# Nanobody interface edits against a Thermofilaceae FeoA-like protein

The target is the ferrous iron transporter FeoA-like domain-containing protein from Thermofilaceae, or possibly one domain of it.

Target sequence: MALSNRIPLLFAKPGSRVKVISFEGGRGSMRRLFELGVVPGEELRVVFNNAGPIVVERSGTRIAIGRGLAARIIVEVIE

Starting nanobody, numbered sequentially along the chain: QVQLQESGGGLVQAGGSLKLSCTASGLDFSDYLEGWFRQIARKKREFVASILNDGGIKNYLDSVKGRFIISRDDAKNTLYLQMNSLKPEDTAVYYCAAAPLRDRYNRGNQQEYWGQGTQVTVSS

Predicted starting complex, target first:
């Protein structure tokens, strides 16, 4: 595998496509991410990363992820 | 006015060590996710390391894991990157960055802050 582009989701730029690799947090945080379908292996497109929640698109559906949670999600930047 | 200022870069032989510092003014690092990025030879910046909260969560680029150590000193409002076992491929301009952790909208202010960069050159 080439050099990794793994970053916290909070640092991902709008327009980026990313794959969820892992996350670190309490059971409540993990439960919320699971309910949103934001789990390892899932591909997302970053729609907004500005002043508020990180907005991503998963399978055509937009999901807002709080910045505190986004800081704990590690993604691989695909493009 | 927010400023992030890197220091500690320089020229070092392969196998050597450097410690980078990034001192913040105008913000409190405890409200931010802090990280180090690097830019190799006109490539896009790549993530190197991040530290969250009081140092409980650290993440590293796979190729630097075990060699680089991110840390911070909240009393000095300073972020560090200890770089050990340096390799020529670590040659880059290193930038510190801070992204706010709170979900709020601020009129007229940057959402992320970046330093000016410090050059690290590792010779073989």
């Amino acid at each position: 595998m080439a050099l990794s582009n793994r970053i916290p989701l909070l640092f991902a730029k709008p327009g980026s496509r990313v794959k969820v690799i892992s996350f670190e947090g309490g059971r409540g945080s993990m439960r919320r991410l699971f309910e949103l379908g934001v789990v390892p292996g899932e591909e997302l497109r970053v729609v907004f990363n500005n002043a508020g929640p990180i907005v991503v698109e998963r399978s055509g559906t937009r999901i807002a992820i709080g910045r505190g949670l986004a800081a704990r999600i590690i993604v691989e930047v695909i493009e | 006015q927010v400023q992030l200022q890197e220091s500690g870069g320089g020229l070092v032989q392969a196998g050597g060590s450097l410690k980078l510092s990034c001192t913040a003014s105008g913000l409190d690092f405890s409200d931010y996710l802090e990280g180090w990025f690097r830019q190799i030879a006109r490539k896009k910046r790549e993530f190197v390391a991040s530290i969250l909260n009081d140092g409980g969560i650290k993440n590293y680029l796979d190729s630097v894991k075990g060699r680089f150590i991110i840390s911070r000193d909240d009393a000095k409002n300073t972020l560090y990157l200890q770089m050990n076992s340096l390799k020529p491929e670590d040659t880059a301009v290193y930038y510190c960055a801070a992204a706010p952790l709170r979900d709020r909208y601020n009129r007229g202010n940057q959402q992320e802050y970046w330093g000016q960069g410090t050059q690290v050159t590792v010779s073989s």

All structures and binding effects described here are computed predictions, not experimental observations.

## CDR2 and neighbouring loops

Design 1 makes the CDR2 edit I57G and ranks level with the starting nanobody, which remains the working design. The binder's Ile57 lies against target Glu24 and Arg72. Glycine gives up that packing but forms a backbone hydrogen bond to Glu24, while binder Asp54 gains a salt bridge to Arg72. Polar contacts may compensate for the lost hydrocarbon surface on this charged patch.

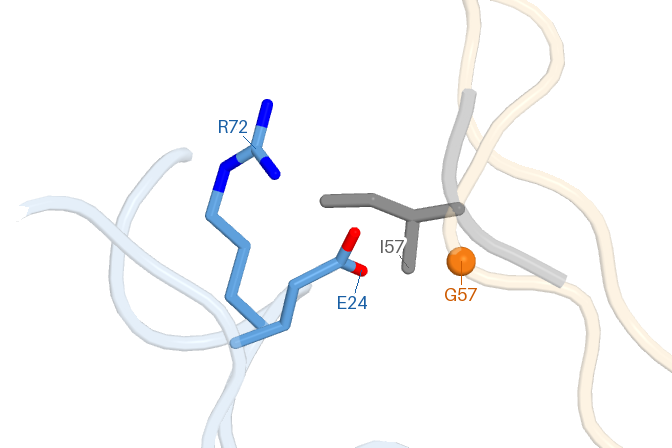
The I57G edit beside target Glu24 and Arg72, with the old side chain in gray, the new residue in orange and target residues in blue. Throughout, dashed lines are the polar contacts of just the one model drawn; the description keeps to bonds found in a majority of the models.

Design 2 combines L33V, N59H and P100R, and predicted affinity falls, so none is kept. In CDR1, Leu33 spans target Pro8, Leu10, Phe11 and Ala71, whereas the shorter valine reaches only Leu10. His59 in CDR2 adds target Glu24 to an existing contact with Ile74. Arg100 in CDR3 keeps the backbone hydrogen bond to target Arg67 but loses proline's packing and brings like charges close. A new salt bridge from binder Asp62 to target Arg6 evidently does not offset the losses, which cannot be assigned to one edit.

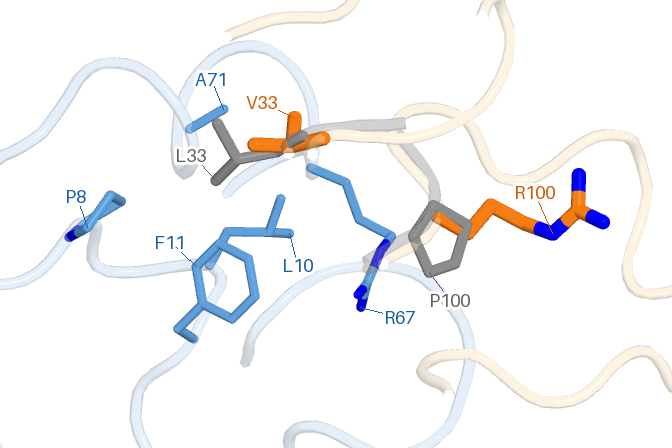
The L33V and P100R edits with target Pro8, Leu10, Phe11, Arg67 and Ala71.

## CDR3 and CDR1 around target Arg67 and Phe11

Design 3, with P100S, R104S and Y105F in CDR3, is predicted to strengthen binding and becomes the working design. Ser100 no longer packs on target Arg67 as proline does, but the backbone hydrogen bond persists, and binder Gln111 gains a hydrogen bond to the same arginine. Position 104 goes from grazing target Ala51 and Gly52 to making no lasting contact, and the ring at 105 moves from Gly52 to Ala51. Replacing the rigid proline may let the loop settle around Arg67, although this design alone cannot separate the edits.

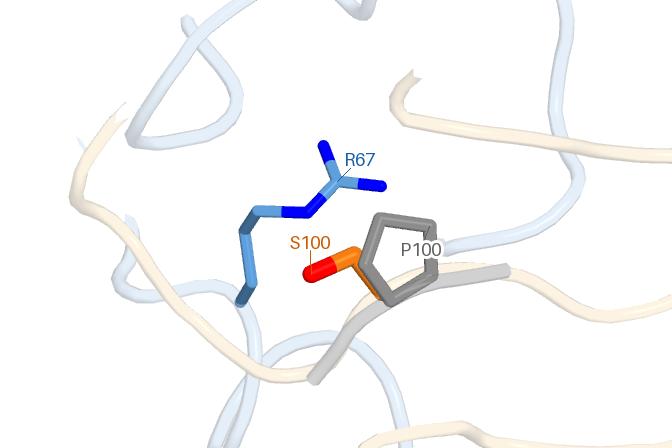
The P100S edit beside target Arg67.

Design 4 introduces E34M in CDR1, which is predicted to be advantageous and is carried forward. Glutamate and methionine both only brush target Phe11, so the contacts do not explain the gain. Removing a charge near a hydrophobic surface, or improving packing within the nanobody, could contribute.

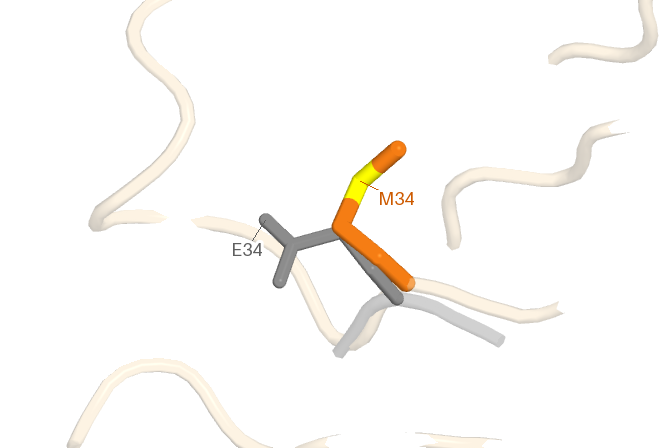
The E34M edit, with no target residue near enough to be drawn.

Design 5 restores proline with S100P and ranks lower, so serine stays. Proline again packs against target Arg67 and keeps the backbone hydrogen bond. However, binder Gln111 loses its hydrogen bond to Arg67 and its packing on target Asn50 and Ala51. This isolated edit suggests that serine's value lies in how it lets the rest of CDR3 sit.

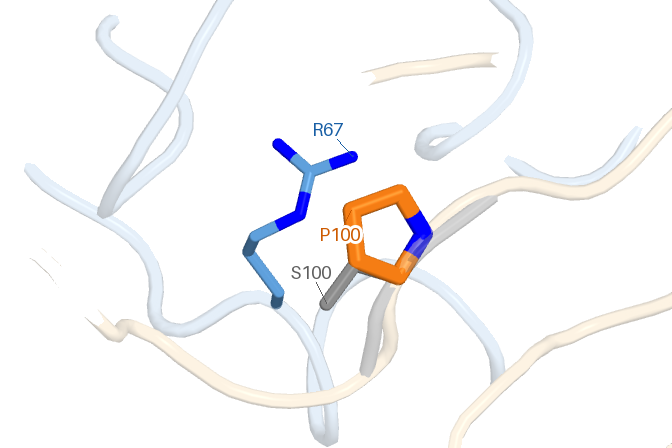
The S100P edit next to target Arg67.

Design 6 joins S100P with F105I and N109V, a combination predicted to weaken binding and not adopted. Ile105 loses phenylalanine's marginal touch on target Ala51. Val109 packs on that alanine where asparagine has no steady contact, and binder Ser104 forms a backbone hydrogen bond with it. Yet proline's return to target Arg67 again coincides with binder Gln111 losing its hydrogen bond there, which may outweigh these additions.

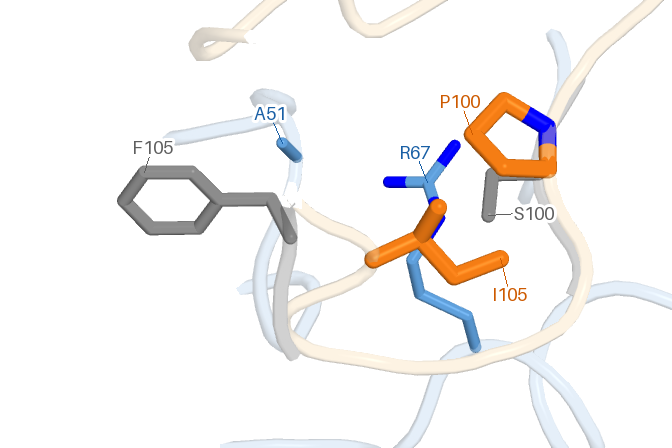
The S100P and F105I edits with target Ala51 and Arg67.

## The Leu10 and Phe11 patch of the target

In design 7, the CDR3 edit A99L is predicted to be strongly damaging, and alanine is retained. Both side chains contact target Leu10 and Phe11, so the larger one finds no new partner. Phe11 meanwhile loses contact with binder Ala97 and meets binder Phe47. The likely problem is crowding, since a hydrophobic side chain helps only where there is room for it.

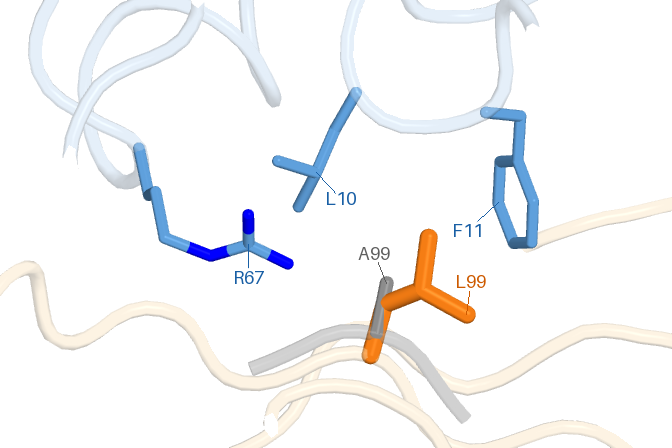
The A99L edit among target Leu10, Phe11 and Arg67.

Design 8 carries L33W, D54E and I57R and ranks far lower, leaving the working design unchanged. No reliable binding pose emerges, so its contacts cannot be read. In the working design, binder Leu33 sits among target Pro8, Leu10, Phe11 and Ala71, Asp54 grazes target Arg72, and Ile57 rests on Glu24 and Arg72. Tryptophan may overfill the first site and Arg57 may repel Arg72, but neither effect is isolated.

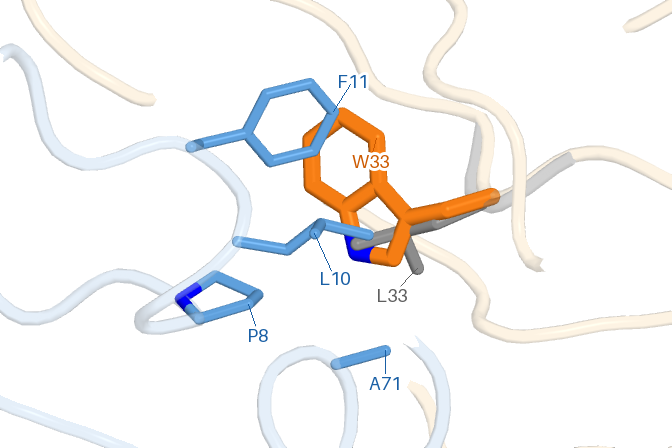
The L33W edit, laid onto the earlier design's pose, with target Pro8, Leu10, Phe11 and Ala71.

## CDR3 along the target's Asn50 to Gly52 loop

Design 9 tests Q111G, which is predicted to be tolerated but is not carried forward. Binder Gln111 packs on target Asn50, Ala51 and Arg67 and hydrogen bonds to Arg67 through both side chain and backbone. Glycine keeps the backbone bond and adds one to the backbone of Asn50, while binder Phe105 moves against Arg67. The glutamine side chain thus appears dispensable when other contacts take its place.

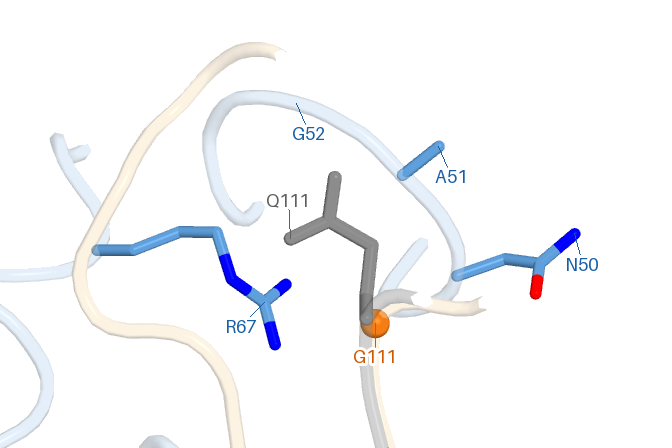
The Q111G edit with target Asn50, Ala51, Gly52 and Arg67.

Design 10 applies S104R, and predicted affinity is essentially unchanged, so the working design keeps serine. Neither residue makes a sustained contact with the target. The earlier R104S edit therefore probably contributed little to design 3.

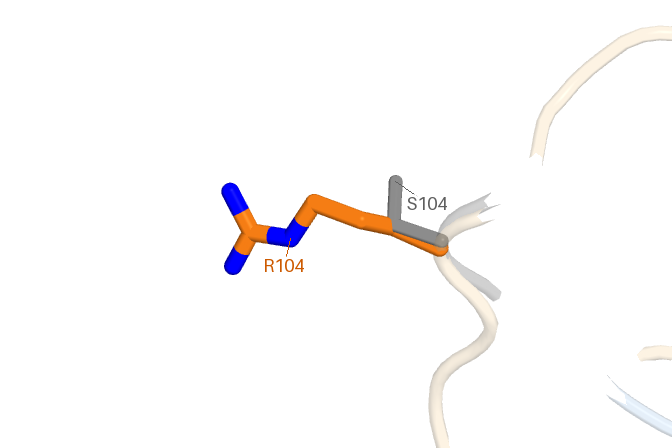
The S104R edit, with no target residue close enough to show.

## CDR1 and CDR2 against the target's helices

With L33Y in design 11, predicted affinity falls sharply, and leucine stays. Tyrosine touches the same target residues, Pro8, Leu10, Phe11 and Ala71, but binder Leu52 loses its packing on target Arg72. The bulkier ring with its polar hydroxyl may hold the neighbouring surfaces apart, consistent with the possible crowding by tryptophan in design 8.

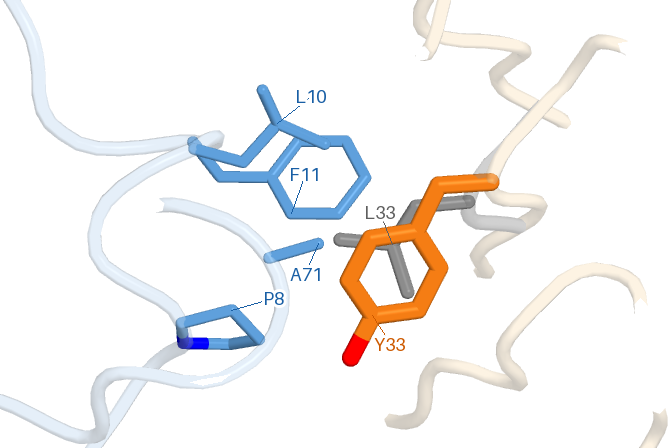
The L33Y edit among target Pro8, Leu10, Phe11 and Ala71.

Design 12 combines G35L, L52Q and S100A, which together are predicted to be severely damaging and are discarded. The complex cannot be placed with confidence. In the working design, binder Gly35 in CDR1 barely reaches target Phe11, Leu52 in CDR2 lies on Arg72, and the Ser100 backbone bonds to Arg67. Added bulk at 35 or lost hydrophobic packing at 52 could be responsible, but the cause is unresolved.

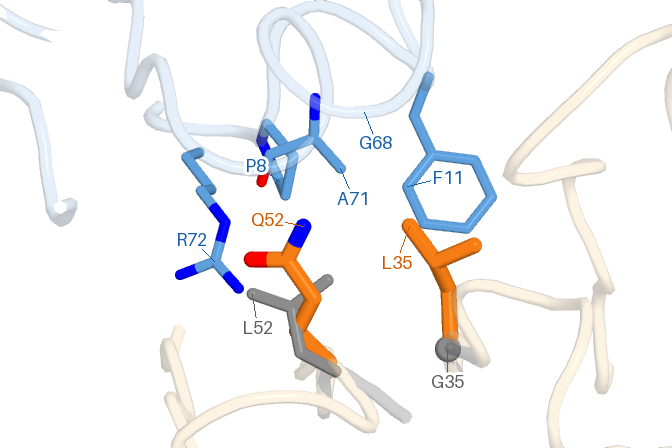
The L52Q and G35L edits, laid onto the earlier design's pose, with target Pro8, Phe11, Gly68, Ala71 and Arg72.

Design 13 makes L52W and ranks much lower, so Leu52 is retained. Tryptophan keeps the contact with target Arg72 and extends onto Ala71, but binder Leu33 loses its own contact with that alanine. Positions 33 and 52 seem to share limited space over this helix, as enlarging either costs the other a contact.

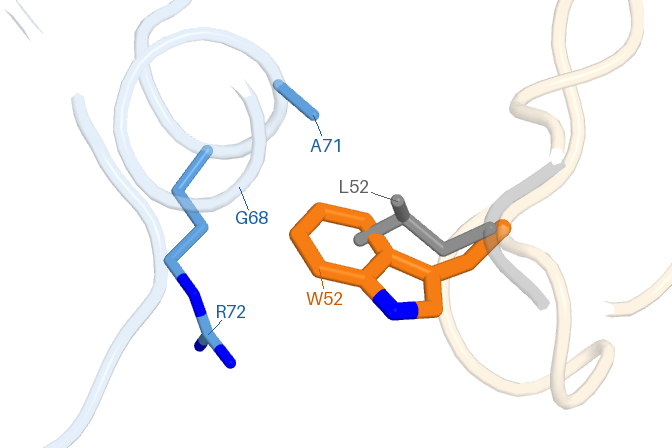
The L52W edit beside target Gly68, Ala71 and Arg72.

## Around the ring of target Phe11

In design 14, G35I is predicted to weaken binding greatly and is not kept. Isoleucine packs on target Phe11, which glycine scarcely touches, and binder Glu112 and Trp114 also reach the ring. However, the pose shifts, with binder Leu33 leaving Phe11 and Gln111 leaving target Ala51. Isoleucine may be too large to fit without displacing the nanobody.

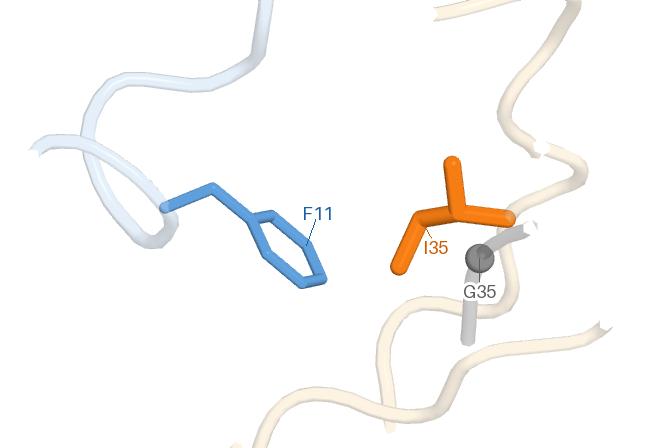
The G35I edit against target Phe11.

Design 15 brings together G35V, I57T and R102S, and predicted affinity rises, making it the working design. Val35 packs on target Phe11. As with isoleucine, binder Glu112 and Trp114 join the ring and Leu33 leaves it, but there is no comparable shift in pose, and binder Phe47 gains target Ile74. Thr57 keeps target Glu24 and lets go of Arg72. Ser102 in CDR3 only skims target Gly52 and Arg67, and removes a positive charge near the latter. Valine, one carbon smaller than isoleucine, may fit the available space, although the credit belongs to the combination.

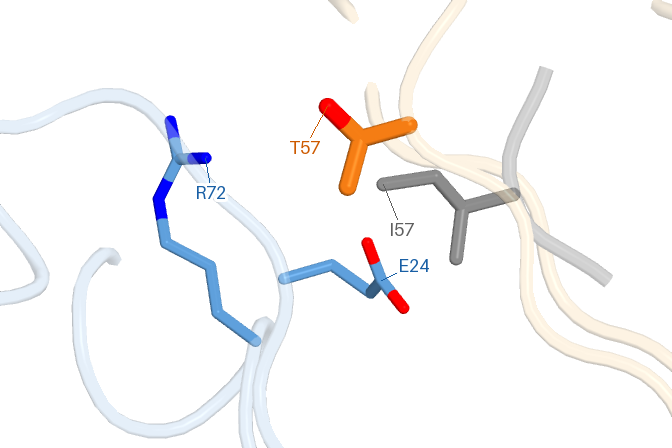
The I57T edit with target Glu24 and Arg72.

Design 16 adds E112I in CDR3, ranks higher and is adopted. Both residues pack on target Phe11, but isoleucine offers the ring a nonpolar surface in place of a carboxylate, which is probably costly to bury. In the binder's framework, Arg45 gains contact with target Leu3, while Phe47 loses target Ile7.

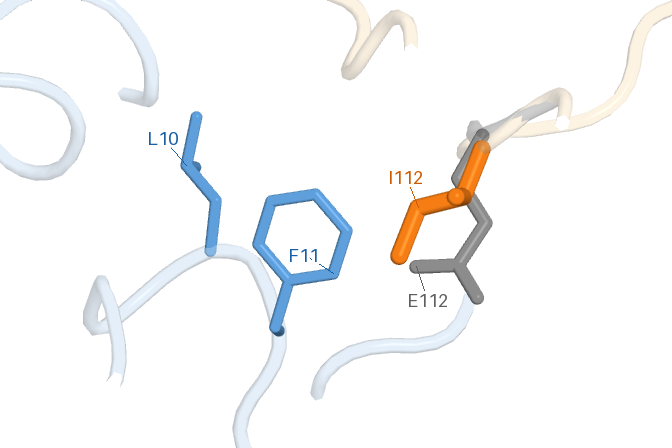
The E112I edit beside target Leu10 and Phe11.

## The resulting interface

Design 16 is the best overall, ranking far above the start with a confidently predicted interface. It carries E34M, G35V, I57T, P100S, R102S, R104S, Y105F and E112I.

Final sequence: QVQLQESGGGLVQAGGSLKLSCTASGLDFSDYLMVWFRQIARKKREFVASILNDGGTKNYLDSVKGRFIISRDDAKNTLYLQMNSLKPEDTAVYYCAAASLSDSFNRGNQQIYWGQGTQVTVSS

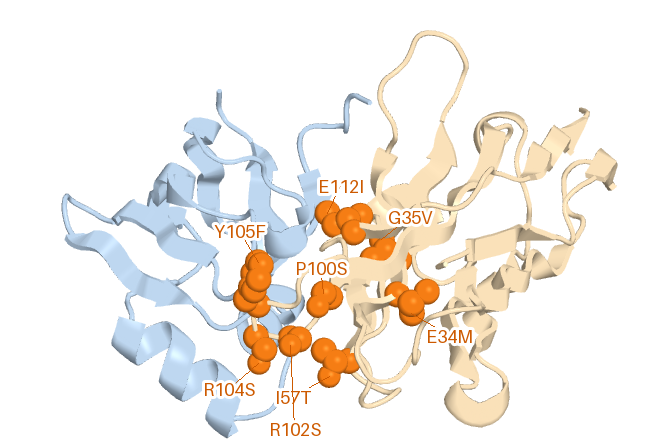
The whole final complex, with the target in pale blue, the binder in pale orange and side chains that differ from the start as orange spheres.

The predictions favor a closely fitted, nonpolar enclosure for target Phe11, formed by binder Val35, Phe37, Ala97, Ala99, Ile112 and Trp114. Beside it, leucines at binder positions 33 and 52 suit the helical surface of target Leu10, Ala71 and Arg72. Binder Phe47 covers target Pro8 and Ile74, while Lys44 and Arg45 lie along the target's N-terminus, with Arg45 making backbone hydrogen bonds. These framework contacts are not tested by any edit.

At target Arg67, the predictions favor hydrogen bonding from binder Ser100, Asp103 and position 111, with serine preferred to proline at 100. They also prefer methionine to glutamate at binder position 34, and allow latitude at 57, 104 and 111. The changes to avoid are a charged glutamate against Phe11 and excess bulk in the core: large aromatics at 33 or 52, leucine at 99 and isoleucine at 35.